# Mutating a nanobody against a peptidase M15A domain protein

The target is a bacterial Peptidase M15A C-terminal domain-containing protein.

Target sequence: MILKEGVRTLGVSRELIIAFIIVNEVFRYFDYQFVVTSITDSKHSYKSLHYSGNAFDLRTRHIKDSKIIETIVNVIKERLGKDYDVVLEPDHIHIEYQPVF

Starting nanobody, numbered sequentially rather than by an antibody scheme: DVQLVESGGGLVQAGGSLGLSCAASGTTSRILGMGWYRQAPGKQREMVATSLAFGVTKYADSAKGRFTISRDNAKNTVYLQMNSLKPEDTAVYYCNYQRVNPDLSSEDYWGQGTQVTVSS

The predicted pose of the binder on its target:
């Protein structure tokens, strides 16, 4: 796992660290570098969930084959499970911990 | 090169079951997925079920609840158990093997196909 220059890790939740481990395993298998390009916190309403959610973006521009990108997205979605949103964007994948209670 | 050997096709009555298998040989490292596609006369080839890396499975809507894909990584073999077969399942079933090449591109390999015929 590589952090892009200027990416800060302060306030990263335990749930986001779990996502890093799972995503890193998938990227190592395909022999692609796992590069975190941004880390953001997202929060659910205090009254509804009492959670502080976290999000991060990972780089996809170095992956030229769309079939490999699609497979990576599908594997990550399944392995993270329903409490994570995994969204393919034009030049990154957005991953966010958003549990439903 | 990857060579695929399909087996298990045949004729079965509606409501019956068949198991398909496909063994991959040759350069088989870093699998992207193995799966089954089918093509009925006059139709385009369609995905039936795919076993992706890390054991992640995908099914066509027409297969969900009736078909089960599984894979034996030690034998580089994918299986399709087909239950509650319908005449609409009649097609040539093709094994598909996808890998990541050393240059980090993807490559597909296809079997020659096995006929499945479901009589009413």
């Amino acid at each position: 796992m590589i952090l892009k220059e200027g990416v800060r890790t302060l306030g990263v939740s335990r749930e986001l660290i779990i996502a890093f481990i799972i995503v890193n395993e998938v990227f190592r298998y395909f022999d692609y570098q796992f590069v975190v390009t941004s880390i953001t916190d997202s929060k659910h309403s205090y009254k509804s969930l009492h959670y502080s959610g976290n999000a991060f973006d990972l780089r996809t521009r170095h992956i030229k084959d769309s079939k490999i990108i699609e497979t990576i997205v599908n594997v990550i979605k399944e392995r993270l499970g329903k409490d994570y949103d995994v969204v393919l964007e034009p030049d990154h994948i957005h991953i966010e911990y958003q549990p439903v209670f | 090169d990857v060579q695929l050997v399909e087996s298990g096709g045949g004729l079965v009555q509606a409501g019956g079951s068949l198991g398909l298998s496909c063994a991959a040989s040759g350069t088989t490292s870093r699998i992207l997925g193995m799966g089954w596609y089918r093509q009925a006369p006059g139709k385009q080839r369609e995905m039936v079920a795919t076993s992706l890396a890390f054991g992640v499975t995908k099914y066509a809507d027409s297969a969900k609840g009736r078909f089960t894909i599984s894979r034996d990584n030690a034998k580089n073999t994918v299986y399709l158990q087909m239950n509650s077969l319908k005449p609409e399942d009649t097609a040539v079933y093709y094994c598909n093997y996808q890998r990541v090449n050393p240059d980090l591109s993807s490559e597909d390999y296809w079997g020659q196909g096995t006929q499945v015929t479901v009589s009413s």

Every structure and binding outcome here is a computed prediction, with no experimental measurement behind it.

## CDR3 and the edge of CDR2

The first candidate changes Leu104 to Lys in the binder's CDR3. The predicted verdict is an improved binder. Leu104 lies against target Tyr32 and makes a backbone hydrogen bond to it. Lysine keeps the packing but trades that bond for one to the backbone of target Asp31, and forms a salt bridge with the same aspartate. Its hydrocarbon stem and charged tip plausibly suit an aromatic ring beside an acid. Binder Ala53 loses contact with target Phe30, and binder Ser106 with target Ile68, but this candidate becomes the baseline, the design that further mutations build on.

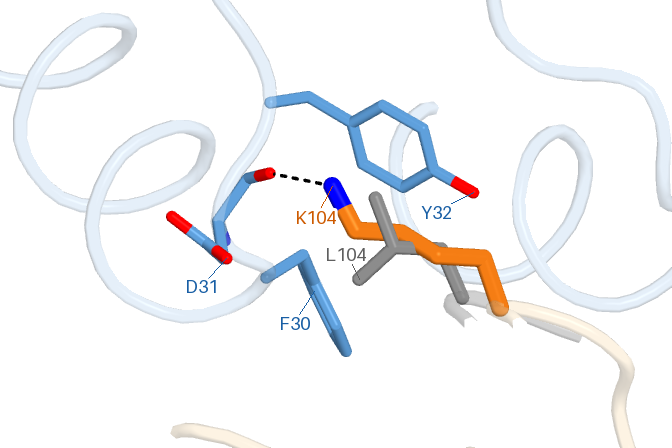
Leu104 to Lys beside target Phe30, Asp31 and Tyr32, with the old side chain gray, the new one orange and target residues blue. The close-ups each come from a single predicted structure, whose polar contacts are dashed; the description keeps to bonds found in a majority of the models.

If the baseline is mutated from Lys58 to Leu in CDR2, it is expected to bind about as strongly. Lysine rests against target Asn74 and hydrogen bonds to it, whereas leucine only grazes it. Meanwhile, binder Leu52 gains contact with target Val75. Either the hydrogen bond is worth little or the new packing offsets its loss. The baseline keeps Lys58.

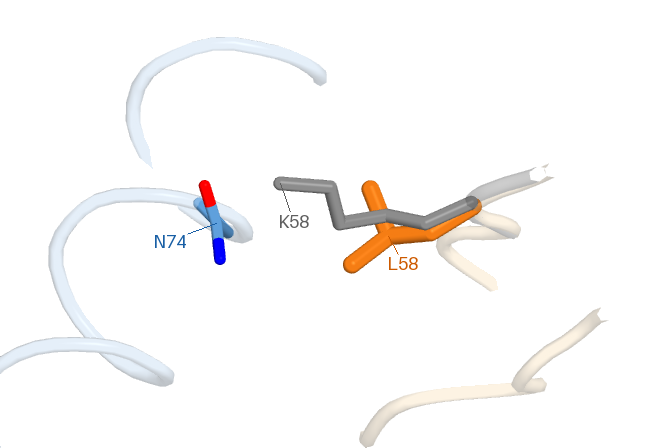
Lys58 to Leu beside target Asn74.

In the predictions, Ser106 to Asn in CDR3 appears to compromise binding. Serine makes both backbone and side-chain hydrogen bonds with target Asp65 and sits against target Lys67. Asparagine still touches and hydrogen bonds to Asp65, but the backbone bond and Lys67 contact disappear, as does the packing of binder Lys58 against target Asn74. Serine's small size may be what lets the backbone approach closely, and the baseline retains it.

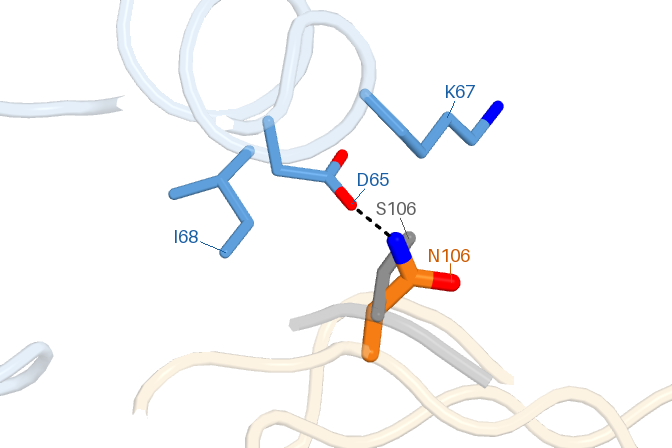
Ser106 to Asn with target Asp65, Lys67 and Ile68.

## Across the three binding loops

The next candidate combines Ile31 to Phe in CDR1, Lys58 to Met in CDR2, and Asp103 to Arg and Asp108 to Glu in CDR3. The computed verdict is an equivalent binder. Binder position 31 keeps its backbone hydrogen bond to target Tyr29, and position 103 has no lasting contact in either form. Met58 touches target Asn74 without a hydrogen bond, Glu108 loses aspartate's salt bridge to target Lys67, and binder Leu52 again meets target Val75. The lost polar contacts seem dispensable, although gains and losses could be cancelling. None of these mutations is kept.

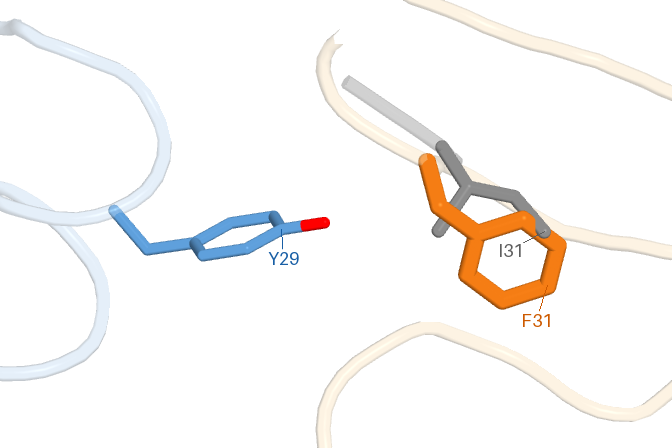
Ile31 to Phe beside target Tyr29.

If the baseline instead takes Ile31 to Leu, Val56 to His, Ser106 to Thr and Asp108 to Lys, it is predicted to bind far less strongly. The binder cannot be placed reliably on the target, so only the old contacts offer clues. Histidine may fit poorly where Val56, in CDR2, meets target Val75 and Glu78. Threonine could disturb the bonds to target Asp65, and Lys108 puts a positive charge where an acid pairs with target Lys67. No single mutation can be blamed, and the baseline stands.

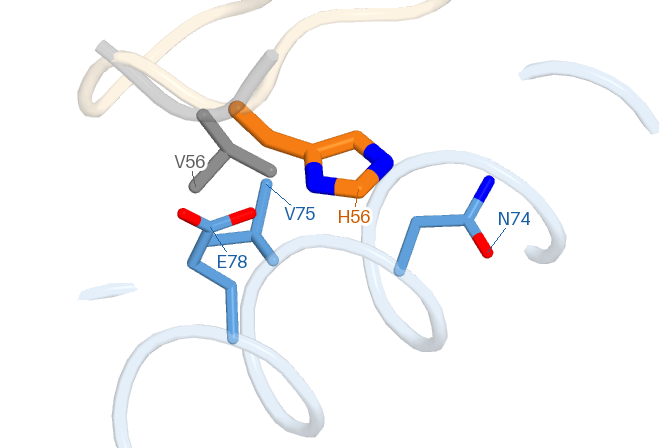
Val56 to His with target Asn74, Val75 and Glu78.

## CDR1, CDR2 and the target helices

As modelled, Leu32 to Asn in CDR1 appears to be neutral. Leucine nestles against target Phe30, Ile68 and Thr71. Asparagine gives up Phe30, keeps the other two, and hydrogen bonds to target Thr71 and the backbone of target Lys67. Binder Leu52 also reaches Thr71, and binder Ser106 regains Ile68. A polar residue of about leucine's size can apparently compensate for lost hydrophobic contact when it finds hydrogen-bond partners. Leu32 stays in the baseline.

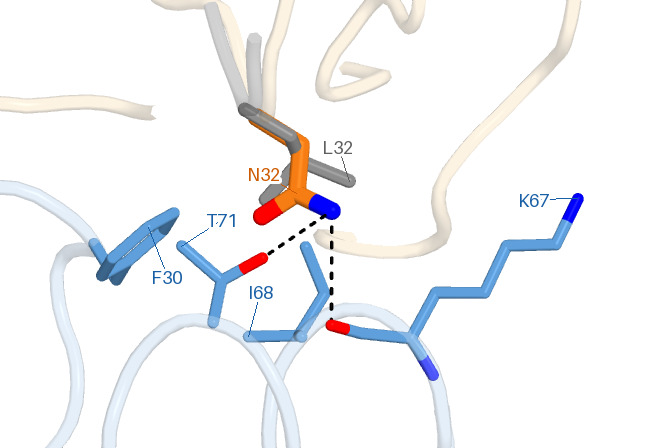
Leu32 to Asn among target Phe30, Lys67, Ile68 and Thr71.

For the Arg30 to Tyr candidate, also in CDR1, the predicted verdict is an impaired binder. Arginine lies along target Tyr29 and Phe30, while the new tyrosine only brushes Tyr29. Adding a ring to an aromatic patch can look attractive, but a rigid ring probably cannot settle here as a flexible chain does. The mutation is dropped.

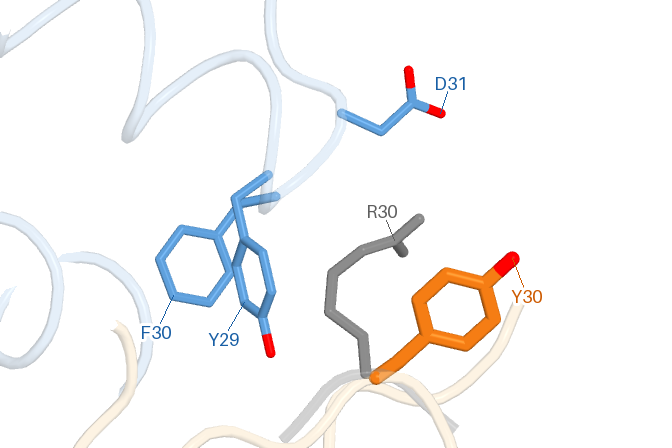
Arg30 to Tyr beside target Tyr29, Phe30 and Asp31.

If the binder receives Ser29 to Gly, Arg30 to Lys and Ile31 to Phe in CDR1, with Ala53 to Pro in CDR2, it is expected to bind more strongly. Lys30 leaves target Phe30 but stays against target Tyr29, hydrogen bonds to its backbone, and forms a salt bridge with target Asp31, which binder Lys104 relinquishes. Binder Leu52 gains contact with target Val75.

The other mutated positions behave as before: Gly29 has no stable contact, Phe31 keeps the backbone bond to target Tyr29, and Pro53 rests against that same tyrosine. Glycine widens the range of backbone shapes and proline narrows it, so loop geometry may contribute, but the credit belongs to the group. All four mutations enter the baseline.

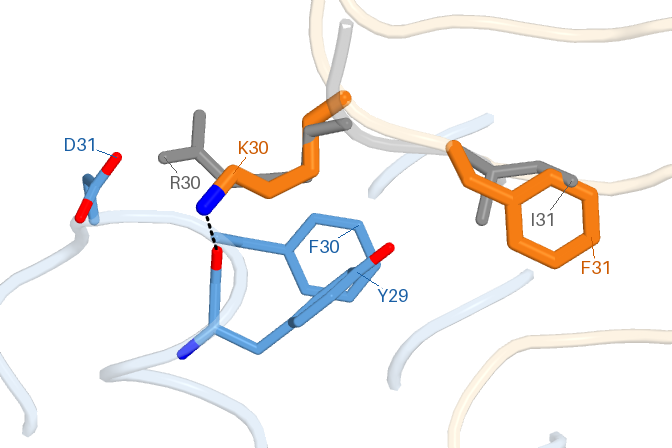
Arg30 to Lys and Ile31 to Phe with target Tyr29, Phe30 and Asp31.

By the calculation, Leu32 to Trp appears to compromise binding severely. Tryptophan touches the same target residues as leucine, namely Phe30, Ile68 and Thr71, and the only contact lost is between binder Ser106 and target Lys67. The contacts do not explain so large a fall, though the bulky ring may strain the fit. The baseline is unchanged.

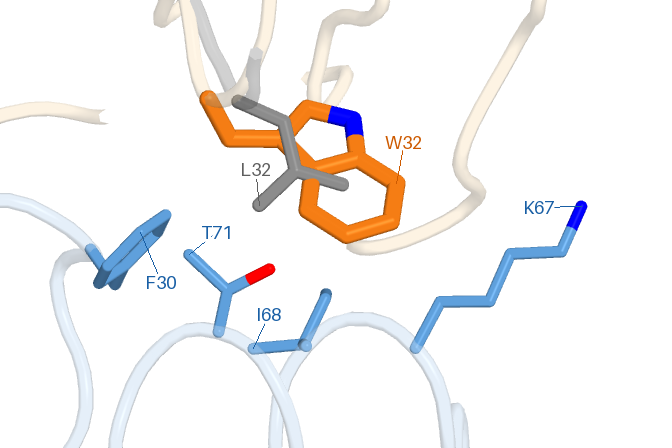
Leu32 to Trp among target Phe30, Lys67, Ile68 and Thr71.

Next comes Lys30 to Val, and the predicted verdict is an equivalent binder. Valine loses the hydrogen bond to target Tyr29 and the salt bridge to target Asp31, but it packs against both Tyr29 and Phe30 of the target, and binder Lys104 resumes the bridge. Arginine, lysine and valine at binder position 30 all sit against Tyr29, whereas tyrosine hardly does, which suggests that packing matters more here than charge. The baseline retains Lys30.

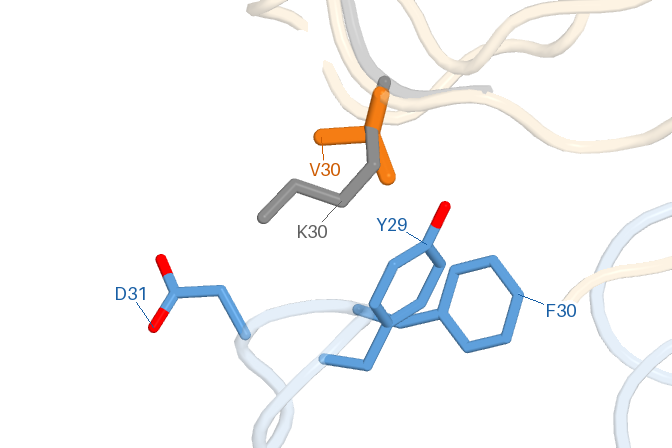
Lys30 to Val beside target Tyr29, Phe30 and Asp31.

If Leu52 to Thr, Phe54 to Val, Lys58 to Arg and Ser106 to Thr are made together, the binder is predicted to bind far less strongly. No dependable model of the complex emerges. In the baseline, Phe54 of CDR2 spans target Glu25, Val26, Tyr29, Val75 and Arg79, with Leu52 also against Val75 and Lys58 just skimming target Asn74. Valine is probably too small to cover phenylalanine's patch. However, Thr106 appears in the other candidate that could not be placed, so it is also a suspect. The whole set is discarded.

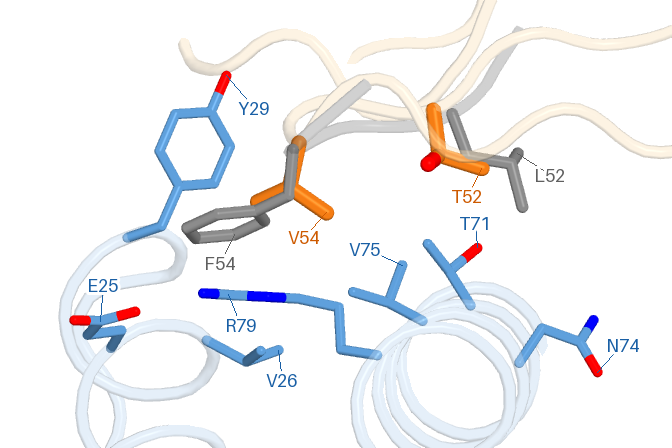
Phe54 to Val and Leu52 to Thr with target residues including Glu25, Val26, Tyr29, Val75 and Arg79.

In the predictions, Leu32 to Asp appears to weaken binding greatly. Leucine's contacts with target Phe30, Ile68 and Thr71 vanish, and aspartate finds no steady partner. Binder Ser106 also slips off target Lys67, although binder Lys104 regains its salt bridge to target Asp31. Asparagine, nearly the same shape, is tolerated on the earlier baseline, so the likely problem is the cost of burying a charge against a largely hydrophobic surface. Leu32 remains.

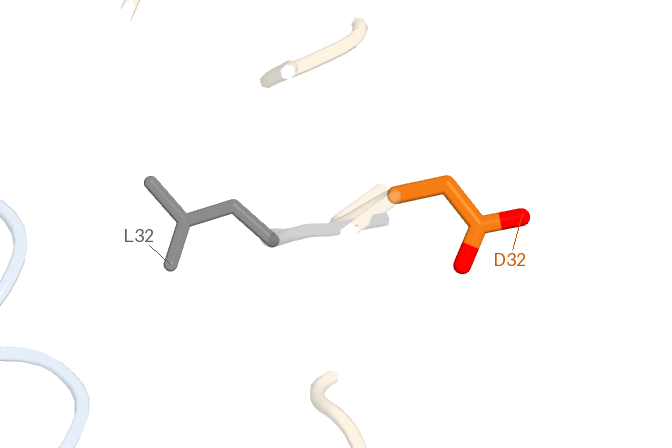
Leu32 to Asp, with the old binder laid onto the new pose.

## CDR3 and the patch around target Tyr29

Another candidate pairs three reversions, Gly29 to Ser, Lys30 to Arg and Pro53 to Ala, with Gln98 to Glu in CDR3. The computed verdict is an impaired binder. Ser29, like glycine, has no lasting contact, and Arg30 keeps lysine's interactions while adding target Phe30. Glu98 turns a glancing contact with target Lys67 into packing and a salt bridge, and binder Lys104 bridges to target Asp31. Against this, Ala53 only skims target Tyr29, Phe30 and Val75, and binder Leu52 loses Val75. Looser CDR2 packing may outweigh the added salt bridges, though the mutations are not tested separately. The baseline holds.

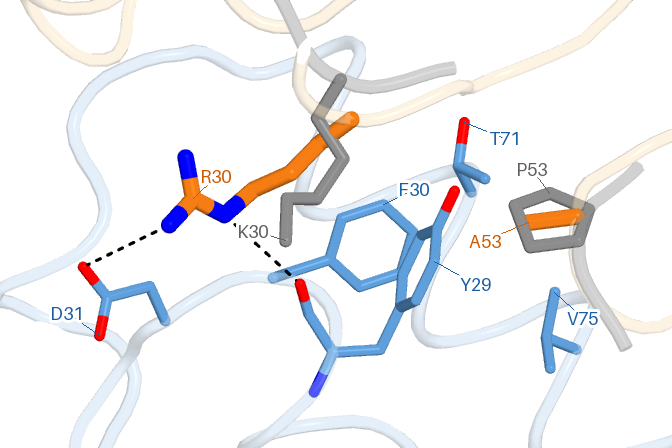
Lys30 to Arg and Pro53 to Ala with target Tyr29, Phe30, Asp31, Thr71 and Val75.

If the binder is mutated from Lys104 to Arg, it is expected to bind about as strongly. Both side chains hydrogen bond to the backbone of target Phe30 and Asp31 and lie against target Tyr32, with arginine also leaning on Asp31. Either long, positively charged donor seems to serve, and Lys104 is retained.

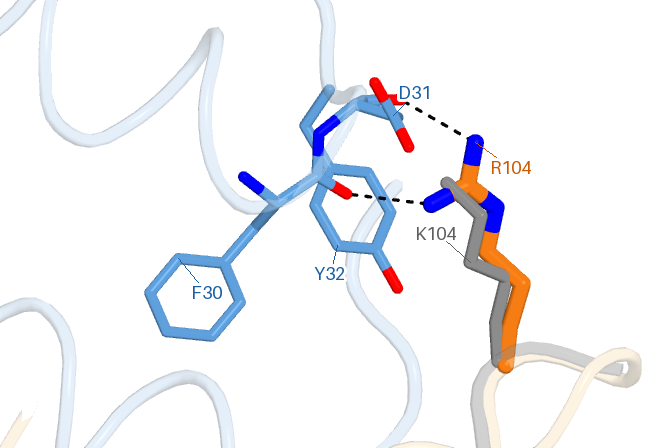
Lys104 to Arg beside target Phe30, Asp31 and Tyr32.

As modelled, Ser105 to Glu in CDR3 appears to be neutral. Both residues make only faint contact with target Asp65 and Ile68, while binder Lys104 gains some packing against target Asp31. Position 105 is probably too loosely engaged for the added charge to matter. The baseline keeps serine.

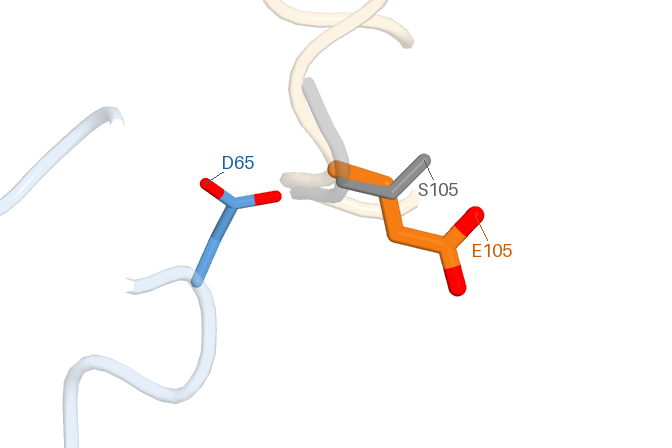
Ser105 to Glu near target Asp65.

For the candidate carrying Leu32 to Phe, Pro53 to Ile, Ser105 to Asn and Ser106 to Asp, the predicted verdict is a severely impaired binder. Phe32 keeps target Phe30 and Thr71 but loses Ile68, while Ile53 holds target Tyr29 and adds Phe30. Neither Asn105 nor Asp106 stays in contact, so the hydrogen bonds to target Asp65 and the packing against target Lys67 are gone. Repulsion between Asp106 and Asp65 is one plausible cause, and extra bulk at position 32 is another. These mutations are not adopted.

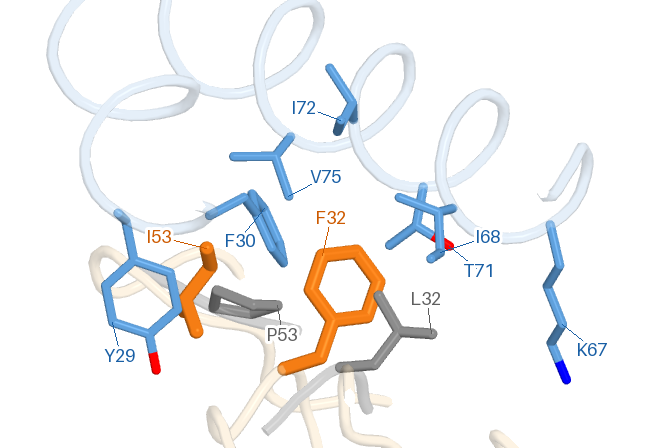
Leu32 to Phe and Pro53 to Ile with target residues including Tyr29, Phe30, Ile68 and Thr71.

## The interface as a whole

The best design carries Ser29 to Gly, Arg30 to Lys, Ile31 to Phe, Ala53 to Pro and Leu104 to Lys. It is predicted to bind better than the starting nanobody, and its interface is modelled with confidence.

Final sequence: DVQLVESGGGLVQAGGSLGLSCAASGTTGKFLGMGWYRQAPGKQREMVATSLPFGVTKYADSAKGRFTISRDNAKNTVYLQMNSLKPEDTAVYYCNYQRVNPDKSSEDYWGQGTQVTVSS

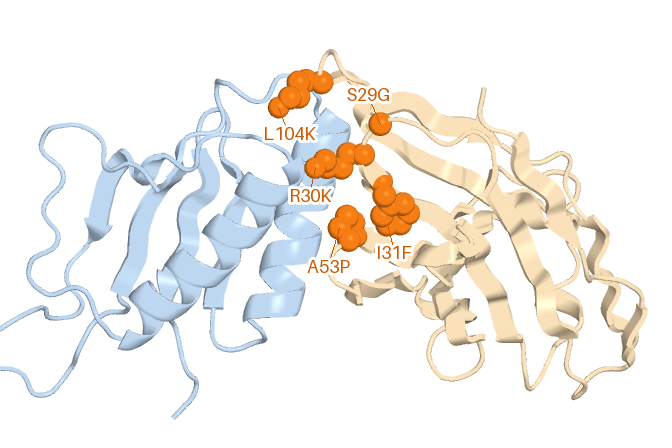
The final complex, with the target pale blue, the binder pale orange and the side chains that differ from the start as orange spheres.

The predictions favor a binder that fits hydrophobic side chains against the target's helices and offers hydrogen bonds to the adjoining loops. Binder position 32 does best with a medium-sized, uncharged residue, leucine or asparagine, against target Ile68 and Thr71. In CDR2, the favored design has Phe54 making the broadest contact, with Leu52, Pro53 and Val56 helping to cover target Tyr29 and Val75, although none of these is tested alone. Binder position 30 needs a side chain that settles against target Tyr29, as lysine and valine do, while position 31 contributes through its backbone.

In CDR3, the predictions favor lysine or arginine at position 104, facing target Asp31 and Tyr32, and serine at 106, facing target Asp65. Binder positions 58 and 105 appear more forgiving. The changes to avoid are tryptophan or aspartate at 32, tyrosine at 30, larger residues at 106 and, less certainly, smaller ones in the CDR2 patch, whose packing extra salt bridges should not be expected to replace.